The target was bacterial dihydrofolate reductase.

Target sequence: MKISLIAAIGLNNELGFDQKMLCHLPSDLKYFREKTLNKKIVMGRKTYESIGRVLKERVNIILSKSSGFKVDGATVFNDFKSLMSALNKYDEEIMIIGGAKIYSLFMPYAKKLYLTKINSNFQADTFFPEYFDFTKIIFSTVVNDGVYQLNFLEMEKK

Starting minibinder sequence: MSEEEIRRVLEVAKEESRRVILESEAARRAARSPEGLVILELLRRGDEERAQEAIDRLVERIAERILRRGRPRSKIAFYEEIMDQVDEILREMR

Modelled complex:
């Protein structure tokens, strides 16, 4: 398996505030769909609830400690080890889409980061984990979206 | 979602739908939907500007149907539902 994390973050790694993702800028929506389409996507229960639906043309995988939690059209795991055991059977890129706890769980196994860096500070109570080892920039492009400048980065470990 | 957020998401969906449809080899063949037939005819005439306008109207109709069921919970949900329907239309044009 190849674990990749995809996230939109502010200048100080801000992810979200008050159980809402920091922002889903329109240009980031296009990028997110482009990078996740036809792949397995892994998310926490709160991220699923924030999105509000199962995303078509992707295998939706949800990590939730609640043993009774089920979603039609998604696969639910109730612990990280069983999820990792299942993912290890695949030889493909697997996209971790959040939130903060889920990013932290998967960061030690990550091979690639897809980061949308928004050139602004935001009020936040959740943050993307440290990624000091990801110093190799594979791809970078800058897009303006209203008053925000977004840098779409793809990064690997050296 | 606010009215401004809806407009912003819709504009990105229009831009991406124009790119996807206009770049598709399949769009030059045949269509099974009324919307696809109009777009196909305009493309056959080489009228890219009117084809873009027709694509925008298609995306607006899709968005209107989605919004009639109630405002989507998130910007992701709104965008994804629009693009899912655009992709279905592309498959019908193949």
């Amino acid at each position: 398996m190849k674990i990749s994390l995809i996230a939109a973050i502010g200048l100080n790694n801000e992810l979200g505030f008050d159980q809402k993702m920091l922002c889903h800028l329109p240009s980031d929506l296009k990028y997110f769909r482009e990078k996740t389409l036809n792949k397995k996507i892994v998310m926490g229960r709160k991220t699923y609830e924030s999105i509000g639906r199962v995303l078509k043309e992707r295998v939706n995988i949800i990590l939730s400690k609640s043993s009774g939690f089920k979603v039609d059209g998604a696969t639910v795991f109730n612990d990280f080890k069983s999820l990792m055991s299942a993912l290890n059977k695949y030889d493909e890129e697997i996209m971790i889409i959040g939130g903060a706890k889920i990013y932290s769980l998967f960061m030690p196994y990550a091979k690639k980061l897809y980061l949308t860096k928004i050139n602004s500070n935001f009020q936040a109570d959740t943050f993307f984990p440290e990624y000091f080892d990801f110093t190799k920039i594979i791809f970078s492009t800058v897009v303006n979206d209203g008053v925000y400048q977004l840098n779409f980065l793809e990064m690997e470990k050296k | 979602m606010s009215e401004e957020e809806i407009r912003r998401v819709l504009e990105v969906a229009k831009e991406e739908s124009r790119r996807v449809i206009l770049e598709s080899e399949a769009a030059r063949r045949a269509a099974r939907s009324p919307e696809g037939l109009v777009i196909l005819e305009l493309l056959r005439r080489g009228d890219e500007e009117r084809a873009q306008e027709a694509i925008d109207r298609l995306v607006e109709r899709i968005a209107e149907r989605i919004l009639r069921r109630g405002r989507p919970r998130s910007k992701i949900a709104f965008y994804e539902e629009i693009m899912d329907q655009v992709d279905e239309i592309l498959r019908e044009m193949r």

All structures and changes in binding described here were computed, and none was checked by measurement.

## Design 1

For the S74L/E81Y variant, the predicted strength of binding shrank sharply. In a binder loop, Ser74 had rested against the target's Ile51 and hydrogen-bonded to its backbone, while Glu81, on helix 4, had only grazed the target's Arg53. The variant could not be placed reliably. Leucine cannot make serine's side-chain hydrogen bond, which may have mattered, though either mutation could have been responsible. The starting design remained the running best.

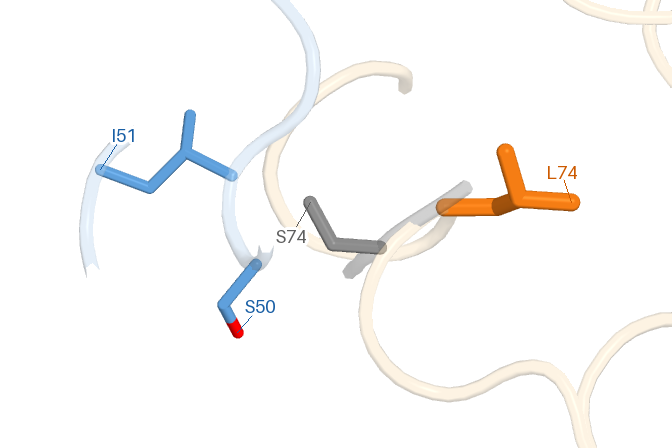
S74L is shown near the target's Ser50 and Ile51, with the old side chain gray, the new one orange and target residues blue. In every panel, a dashed line is a polar contact in that particular model; some don't hold up in repeat predictions, and the text doesn't count them.

## Design 2

The E35V/A77E variant was expected to bind more weakly than the running best. Binder position 35, on helix 2, had no lasting target contact in either form. On helix 4, Glu77 lay against the target's Arg53 as alanine had, without forming a salt bridge. The binder shifted, gaining loop hydrogen bonds to the target's backbone but losing helix 1 contacts with the target's Pro26, Leu29 and Asp145. That apparently poor trade was not kept.

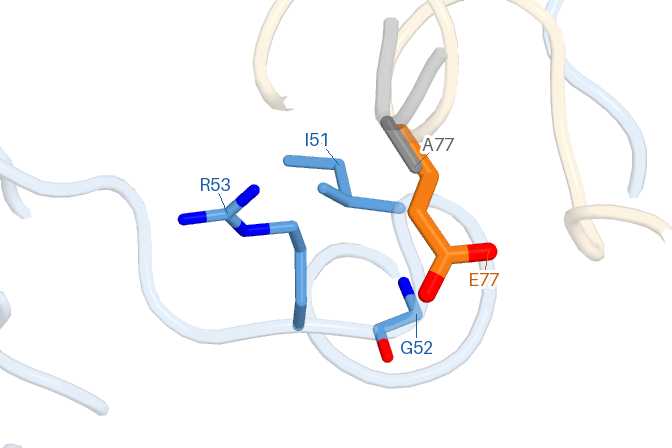
A77E is shown with the target's Ile51, Gly52 and Arg53.

## Design 3

The predicted effect of V12L, E80Q and D87Y on target engagement was a large reduction, and no dependable pose emerged. On helix 1, the binder's Val12 had touched the target's Pro26. On helix 4, Glu80 had formed salt bridges with the target's Arg33 and Arg58, and Asp87 with Arg33. Removing two negative charges facing these arginines was a plausible cause, though not separable from V12L.

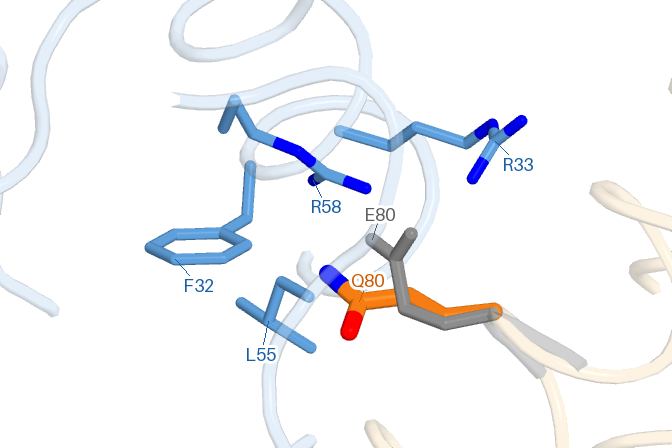
E80Q is laid onto the earlier design's pose, beside the target's Phe32, Arg33, Leu55 and Arg58.

## Design 4

The V12E/E16D/D84P variant's modelled engagement with the target faded. The binder's Glu12 still touched the target's Pro26, but the shorter Asp16, also on helix 1, lost the salt bridge to the target's Lys30. On helix 4, Pro84 stayed against the target's Lys56 while giving up aspartate's bridges to Arg33 and Arg53. The lost charge pairs, and proline's tendency to disrupt helices, probably contributed.

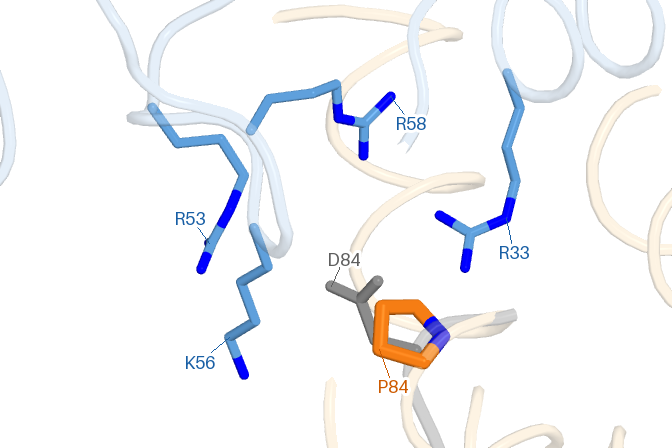
D84P is shown among the target's Arg33, Arg53, Lys56 and Arg58.

## Design 5

For the R8K/E16D/R73V variant, the predicted strength of binding persisted. On helix 1, binder positions 8 and 16 lost their salt bridges to the target's Asp145 and Lys30, respectively, and Asp16 sat near the target's like-charged Glu34. In the loop, Val73 still met the target's Gly52 but lost the hydrogen bond to the backbone of Glu49. These polar links seemed dispensable, but with no gain, the starting design stayed.

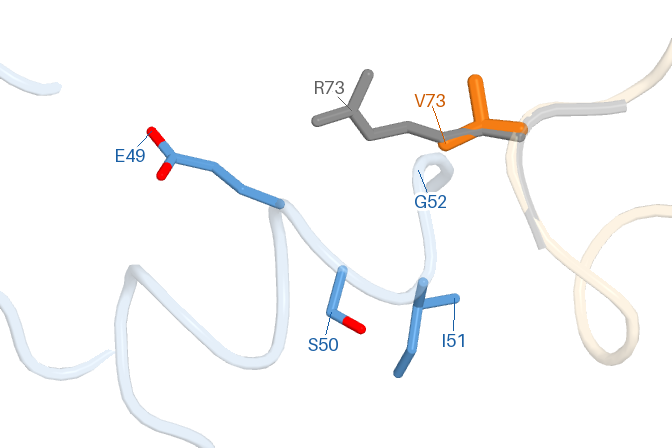
R73V is shown beside the target's Glu49 through Gly52.

## Design 6

The V12A/R73Q variant was expected to bind on par with the running best, and was not adopted. The binder's smaller Ala12 still reached the target's Pro26, and its Gln73 preserved both the hydrogen bond to the target's Glu49 backbone and the contact with Gly52. Position 73 again appeared not to need a positive charge.

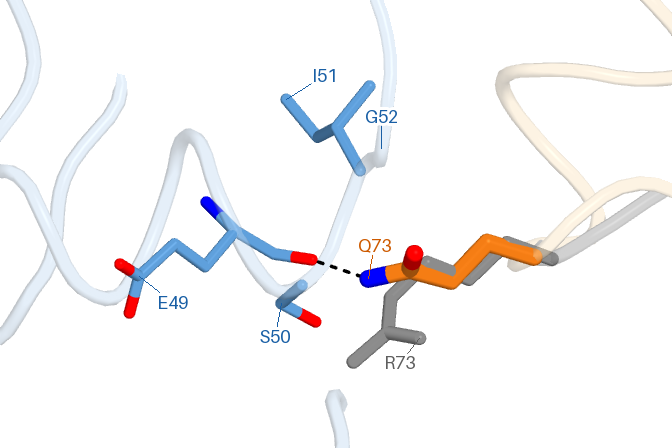
R73Q is shown beside the target's Glu49 through Gly52.

## Design 7

Together, Y79A and D84E greatly reduced computed target engagement, leaving the binder's placement uncertain. On helix 4, Tyr79 had lain across the target's Leu29, Lys30 and Arg33, a surface alanine is too small to cover. The binder's Glu84 kept its charge, but its extra length might have suited the salt bridges less well. The two effects could not be separated.

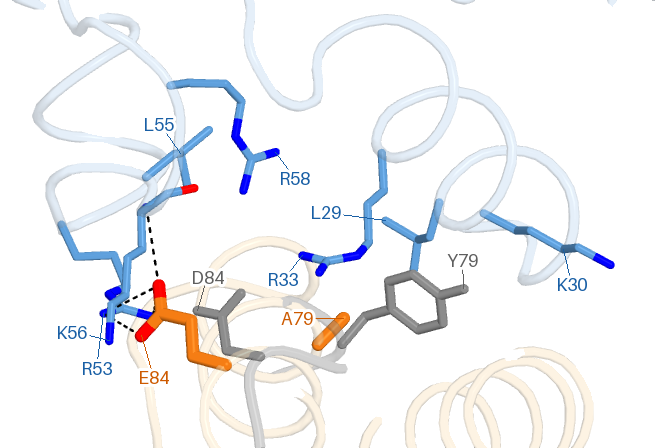
Y79A and D84E are shown with target residues including Leu29, Lys30, Arg33 and Arg53.

## Design 8

The R8K/I76A/E80I variant's predicted engagement faded badly, with no trustworthy pose. On helix 4, the binder's Ile76 had nestled against the target's His24, Leu29 and Ile51. Alanine would shrink that largely hydrophobic contact, while Ile80 could not pair with the target's arginines. Since R8K had been tolerated in design 5, the helix 4 mutations were the likelier causes.

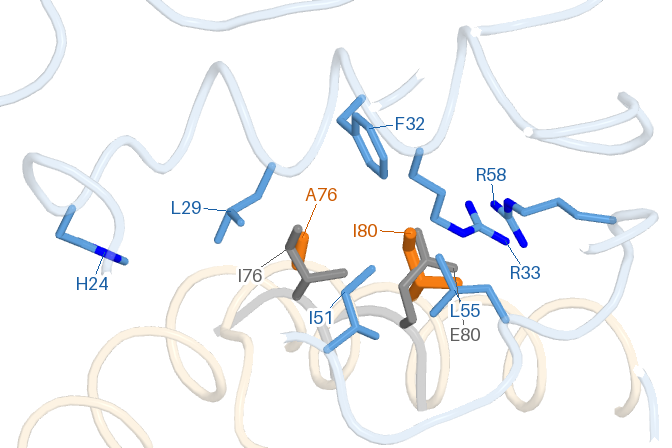
I76A and E80I are shown with target residues including Leu29, Arg33, Ile51 and Arg58.

## Design 9

For the R8E/K75Y/F78I variant, computed binding strength held steady. The binder's Glu8 lost the bridge to the target's Asp145 but still touched Pro26. On helix 4, Tyr75 kept lysine's contacts with the target's His24 and Leu29 and added Pro26, while position 78 made no consistent contact. The binder's Glu5 gained a hydrogen bond to His24. Gains and losses may have cancelled, and the starting design remained.

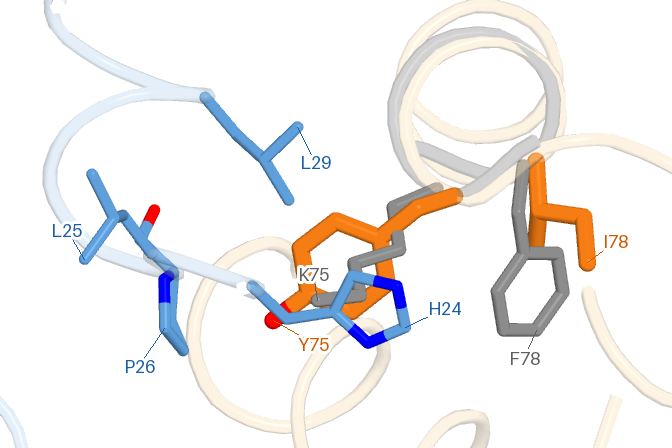
K75Y and F78I are shown with the target's His24, Leu25, Pro26 and Leu29.

## Design 10

The K75L/E80Q/D84E variant was expected to bind far more weakly than the running best. Its pose was too uncertain to show how the binder's Leu75 or Glu84 met the target. Glutamine at binder position 80 kept roughly glutamate's shape without its charge, so lost pairing with the target's Arg33 and Arg58 was again a suspect, as was the recurring D84E.

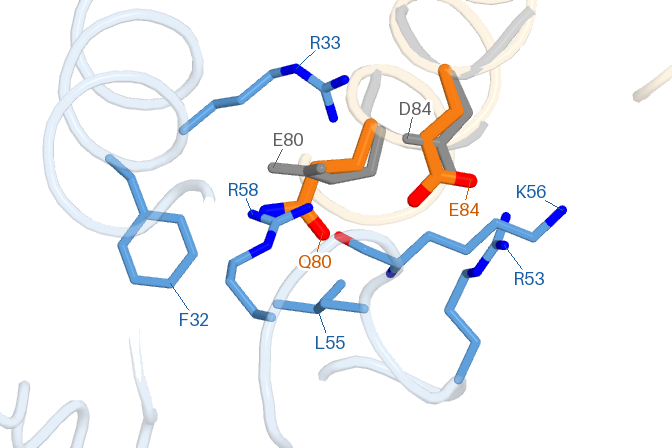
E80Q and D84E are laid onto the earlier design's pose, near the target's Arg33, Arg53, Lys56 and Arg58.

## Design 11

The modelled effect of S74K, K75F and E80L on engagement was a steep drop, with no reliable placement. An aromatic ring at binder position 75 had been tolerated in design 9. Suspicion therefore fell more on removing the Ser74 hydroxyl and the Glu80 charge, which had tied the binder to the target's Ile51 backbone and arginines, respectively.

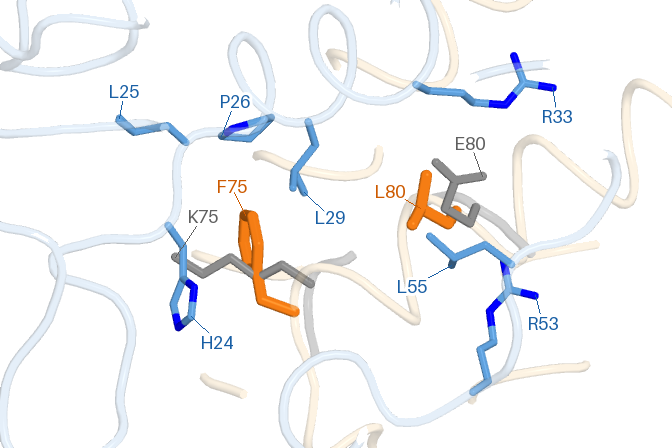
K75F and E80L are shown with target residues including His24, Leu29, Arg33 and Leu55.

## Design 12

The E80G/D84I/D87E variant's predicted engagement fell away steeply, and no convincing complex emerged. All three original binder acids had paired with the target's Arg33, and only position 87 now remained charged. This probably left the target's basic patch poorly matched, and glycine may also have loosened helix 4. The starting design was still the running best.

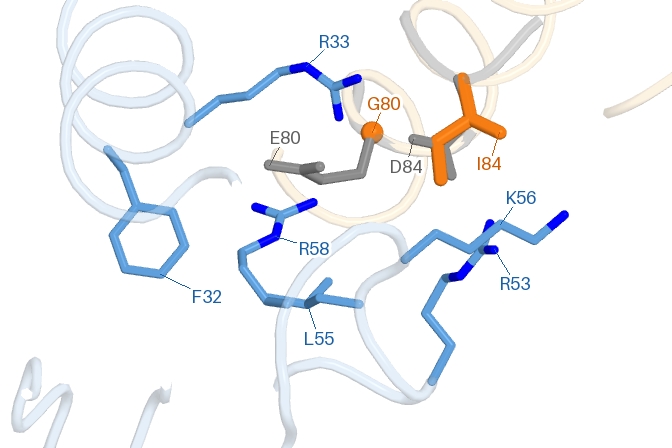
E80G and D84I are laid onto the earlier design's pose, near the target's Arg33, Arg53, Lys56 and Arg58.

## Design 13

For the K75D/I76M/L90A variant, the predicted strength of binding grew. The binder's Asp75 kept its contacts with the target's His24 and Leu29 and added a hydrogen bond to His24, whose ring can donate one to a carboxylate. The binder's longer, flexible Met76 traded the target's His24 for Phe32 while retaining Leu29 and Ile51, a more uniformly hydrophobic setting. Position 90, further along helix 4, had no stable target contact before or after.

On helix 1, Glu5 gained a backbone hydrogen bond with the target's His24, Val12 reached the target's Lys30, and Arg19 no longer sat near that like-charged lysine. A better fit at 75 and 76 was a reasonable explanation, although no mutation was tested alone. All three were carried forward in the new running best.

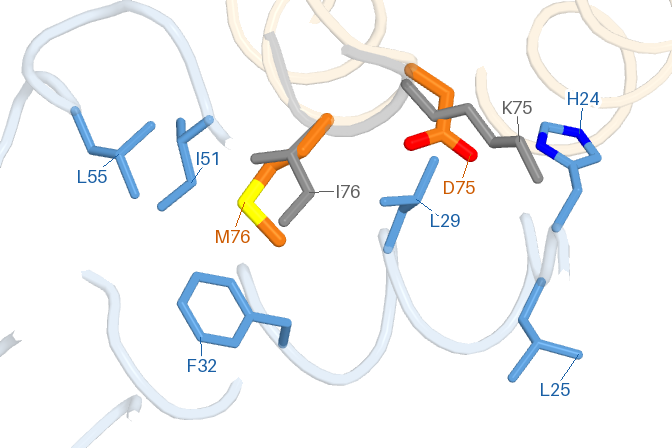
K75D and I76M are shown with target residues including His24, Leu29, Phe32 and Ile51.

## Design 14

The E81Q/M83Y variant was expected to bind much more weakly than the new running best. On helix 4, Gln81 made fuller contact with the target's Arg53, and Tyr83 lay against the target's Arg33 as methionine had. Farther away, the binder's Val12 and Asp75 lost packing with the target's Lys30 and His24, respectively, and its Glu5 switched from a backbone to a side-chain hydrogen bond with His24. These modest changes did not readily explain so large a loss.

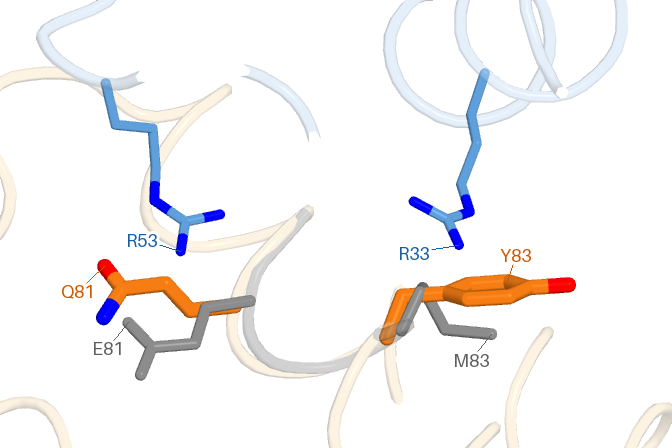
E81Q and M83Y are shown with the target's Arg33 and Arg53.

## Design 15

The predicted effect of V9L and R61D on target engagement was an improvement. On helix 1, Val9 had only brushed the target's His24, Pro26 and Leu29, whereas the longer Leu9 settled against His24 and Pro26. Binder position 61, on helix 3, made no lasting target contact either way. Leucine plausibly filled a gap, though R61D might have helped indirectly through overall charge. Both mutations joined the running best.

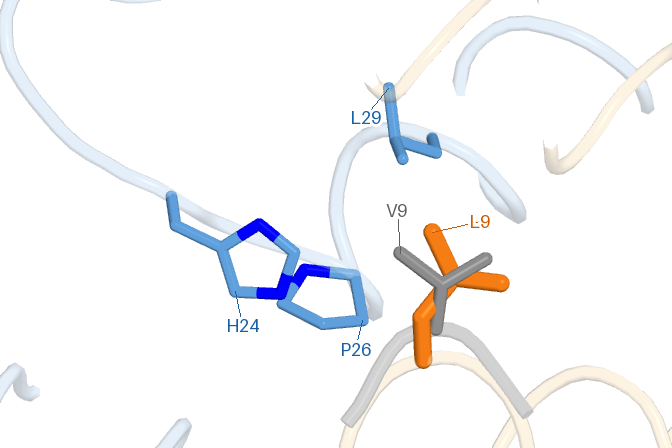
V9L is shown with the target's His24, Pro26 and Leu29.

## Design 16

The D75I/D84S variant's computed engagement faded sharply. The binder's Ile75 touched the target's His24 and Leu29 but lost the hydrogen bond, and its Glu5 and Leu9 also let go of His24. The binder's Ser84 gave up the bridges to the target's Arg33 and Arg53. A new salt bridge from the binder's Arg91 to the target's Glu57 apparently could not offset weakening both regions.

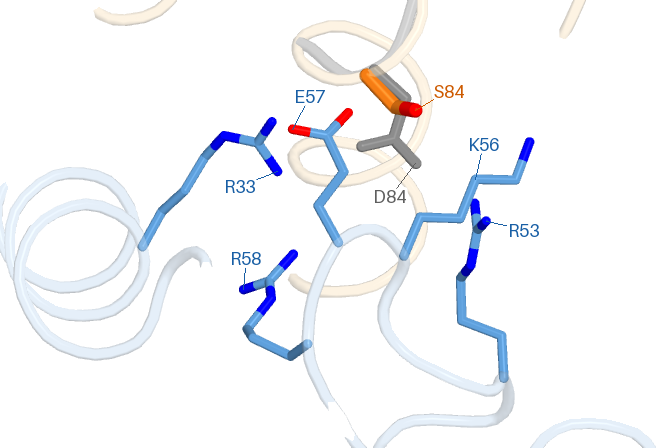
D84S is shown with target residues including Arg33, Arg53, Lys56 and Glu57.

## Design 17

For the S74A/D75E variant, predicted binding strength shrank. The binder's Glu75 preserved the hydrogen bond to the target's His24, but its Ala74 touched the target's Ile51 without bonding to the backbone. The binder's Leu9 and Arg73 also lost contact with the target's His24 and Gly52, respectively. The missing hydroxyl was a likely cause, though the longer acid may have contributed.

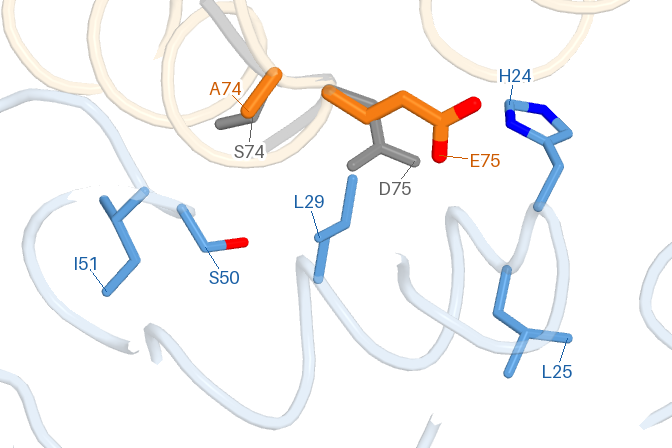
S74A and D75E are shown with target residues including His24, Leu29, Ser50 and Ile51.

## Design 18

The S74V/E81Y variant was expected to show weaker binding than the running best. The binder's Tyr81 only skimmed the target's Arg53, as glutamate had. Its Val74 stayed against the target's Ile51 but lost the backbone hydrogen bond, and its Arg73 again left the target's Gly52. The repeated pattern suggested that serine helped hold this loop in place.

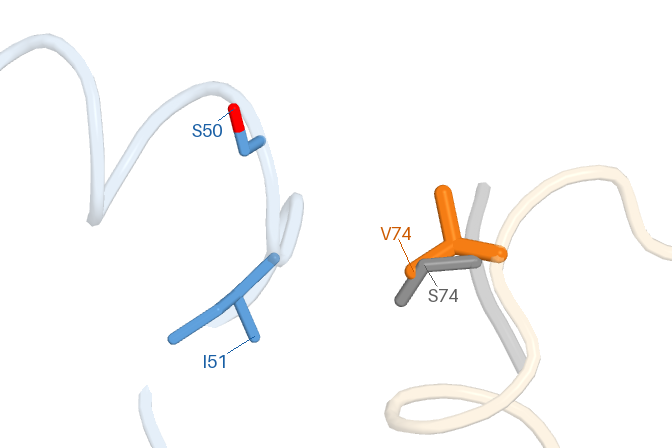
S74V is shown beside the target's Ser50 and Ile51.

## The overall best and what the target favored

Design 15 was the overall best, carrying V9L, R61D, K75D, I76M and L90A. It was predicted to bind far better than the starting design, with a confidently modelled interface.

Final sequence: MSEEEIRRLLEVAKEESRRVILESEAARRAARSPEGLVILELLRRGDEERAQEAIDRLVEDIAERILRRGRPRSDMAFYEEIMDQVDEIAREMR

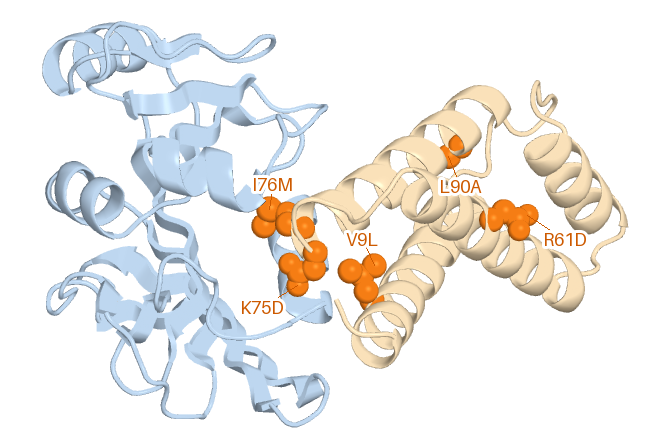
The final complex is shown with the target pale blue, the binder pale orange and side chains that differ from the start as orange spheres.

The predictions favored an interface carried by the binder's helix 4 and the loop before it, although mutations always came in groups, so each position's role remained an inference. The binder's acidic Glu80, Asp84 and Asp87 matched the basic patch formed by the target's Arg33, Arg53 and Arg58, with the binder's Tyr79 and Met83 providing packing alongside and a small alanine at 77. Hydrophobic Met76 suited the target's Leu29, Phe32 and Ile51. The binder's Ser74 supplied a hydroxyl for the target's Ile51 backbone, and its Asp75 a hydrogen-bond acceptor for the target's His24. On helix 1, leucine at 9 reached the target's His24 and Pro26.

Binder positions 8 and 73 appeared more forgiving. The predictions disfavored every design that removed the charge at 80, replaced Ser74, or replaced Asp84, even with glutamate. They also argued against combinations that trimmed 76 or 79 to alanine, or put glutamate at 77 or tyrosine at 83.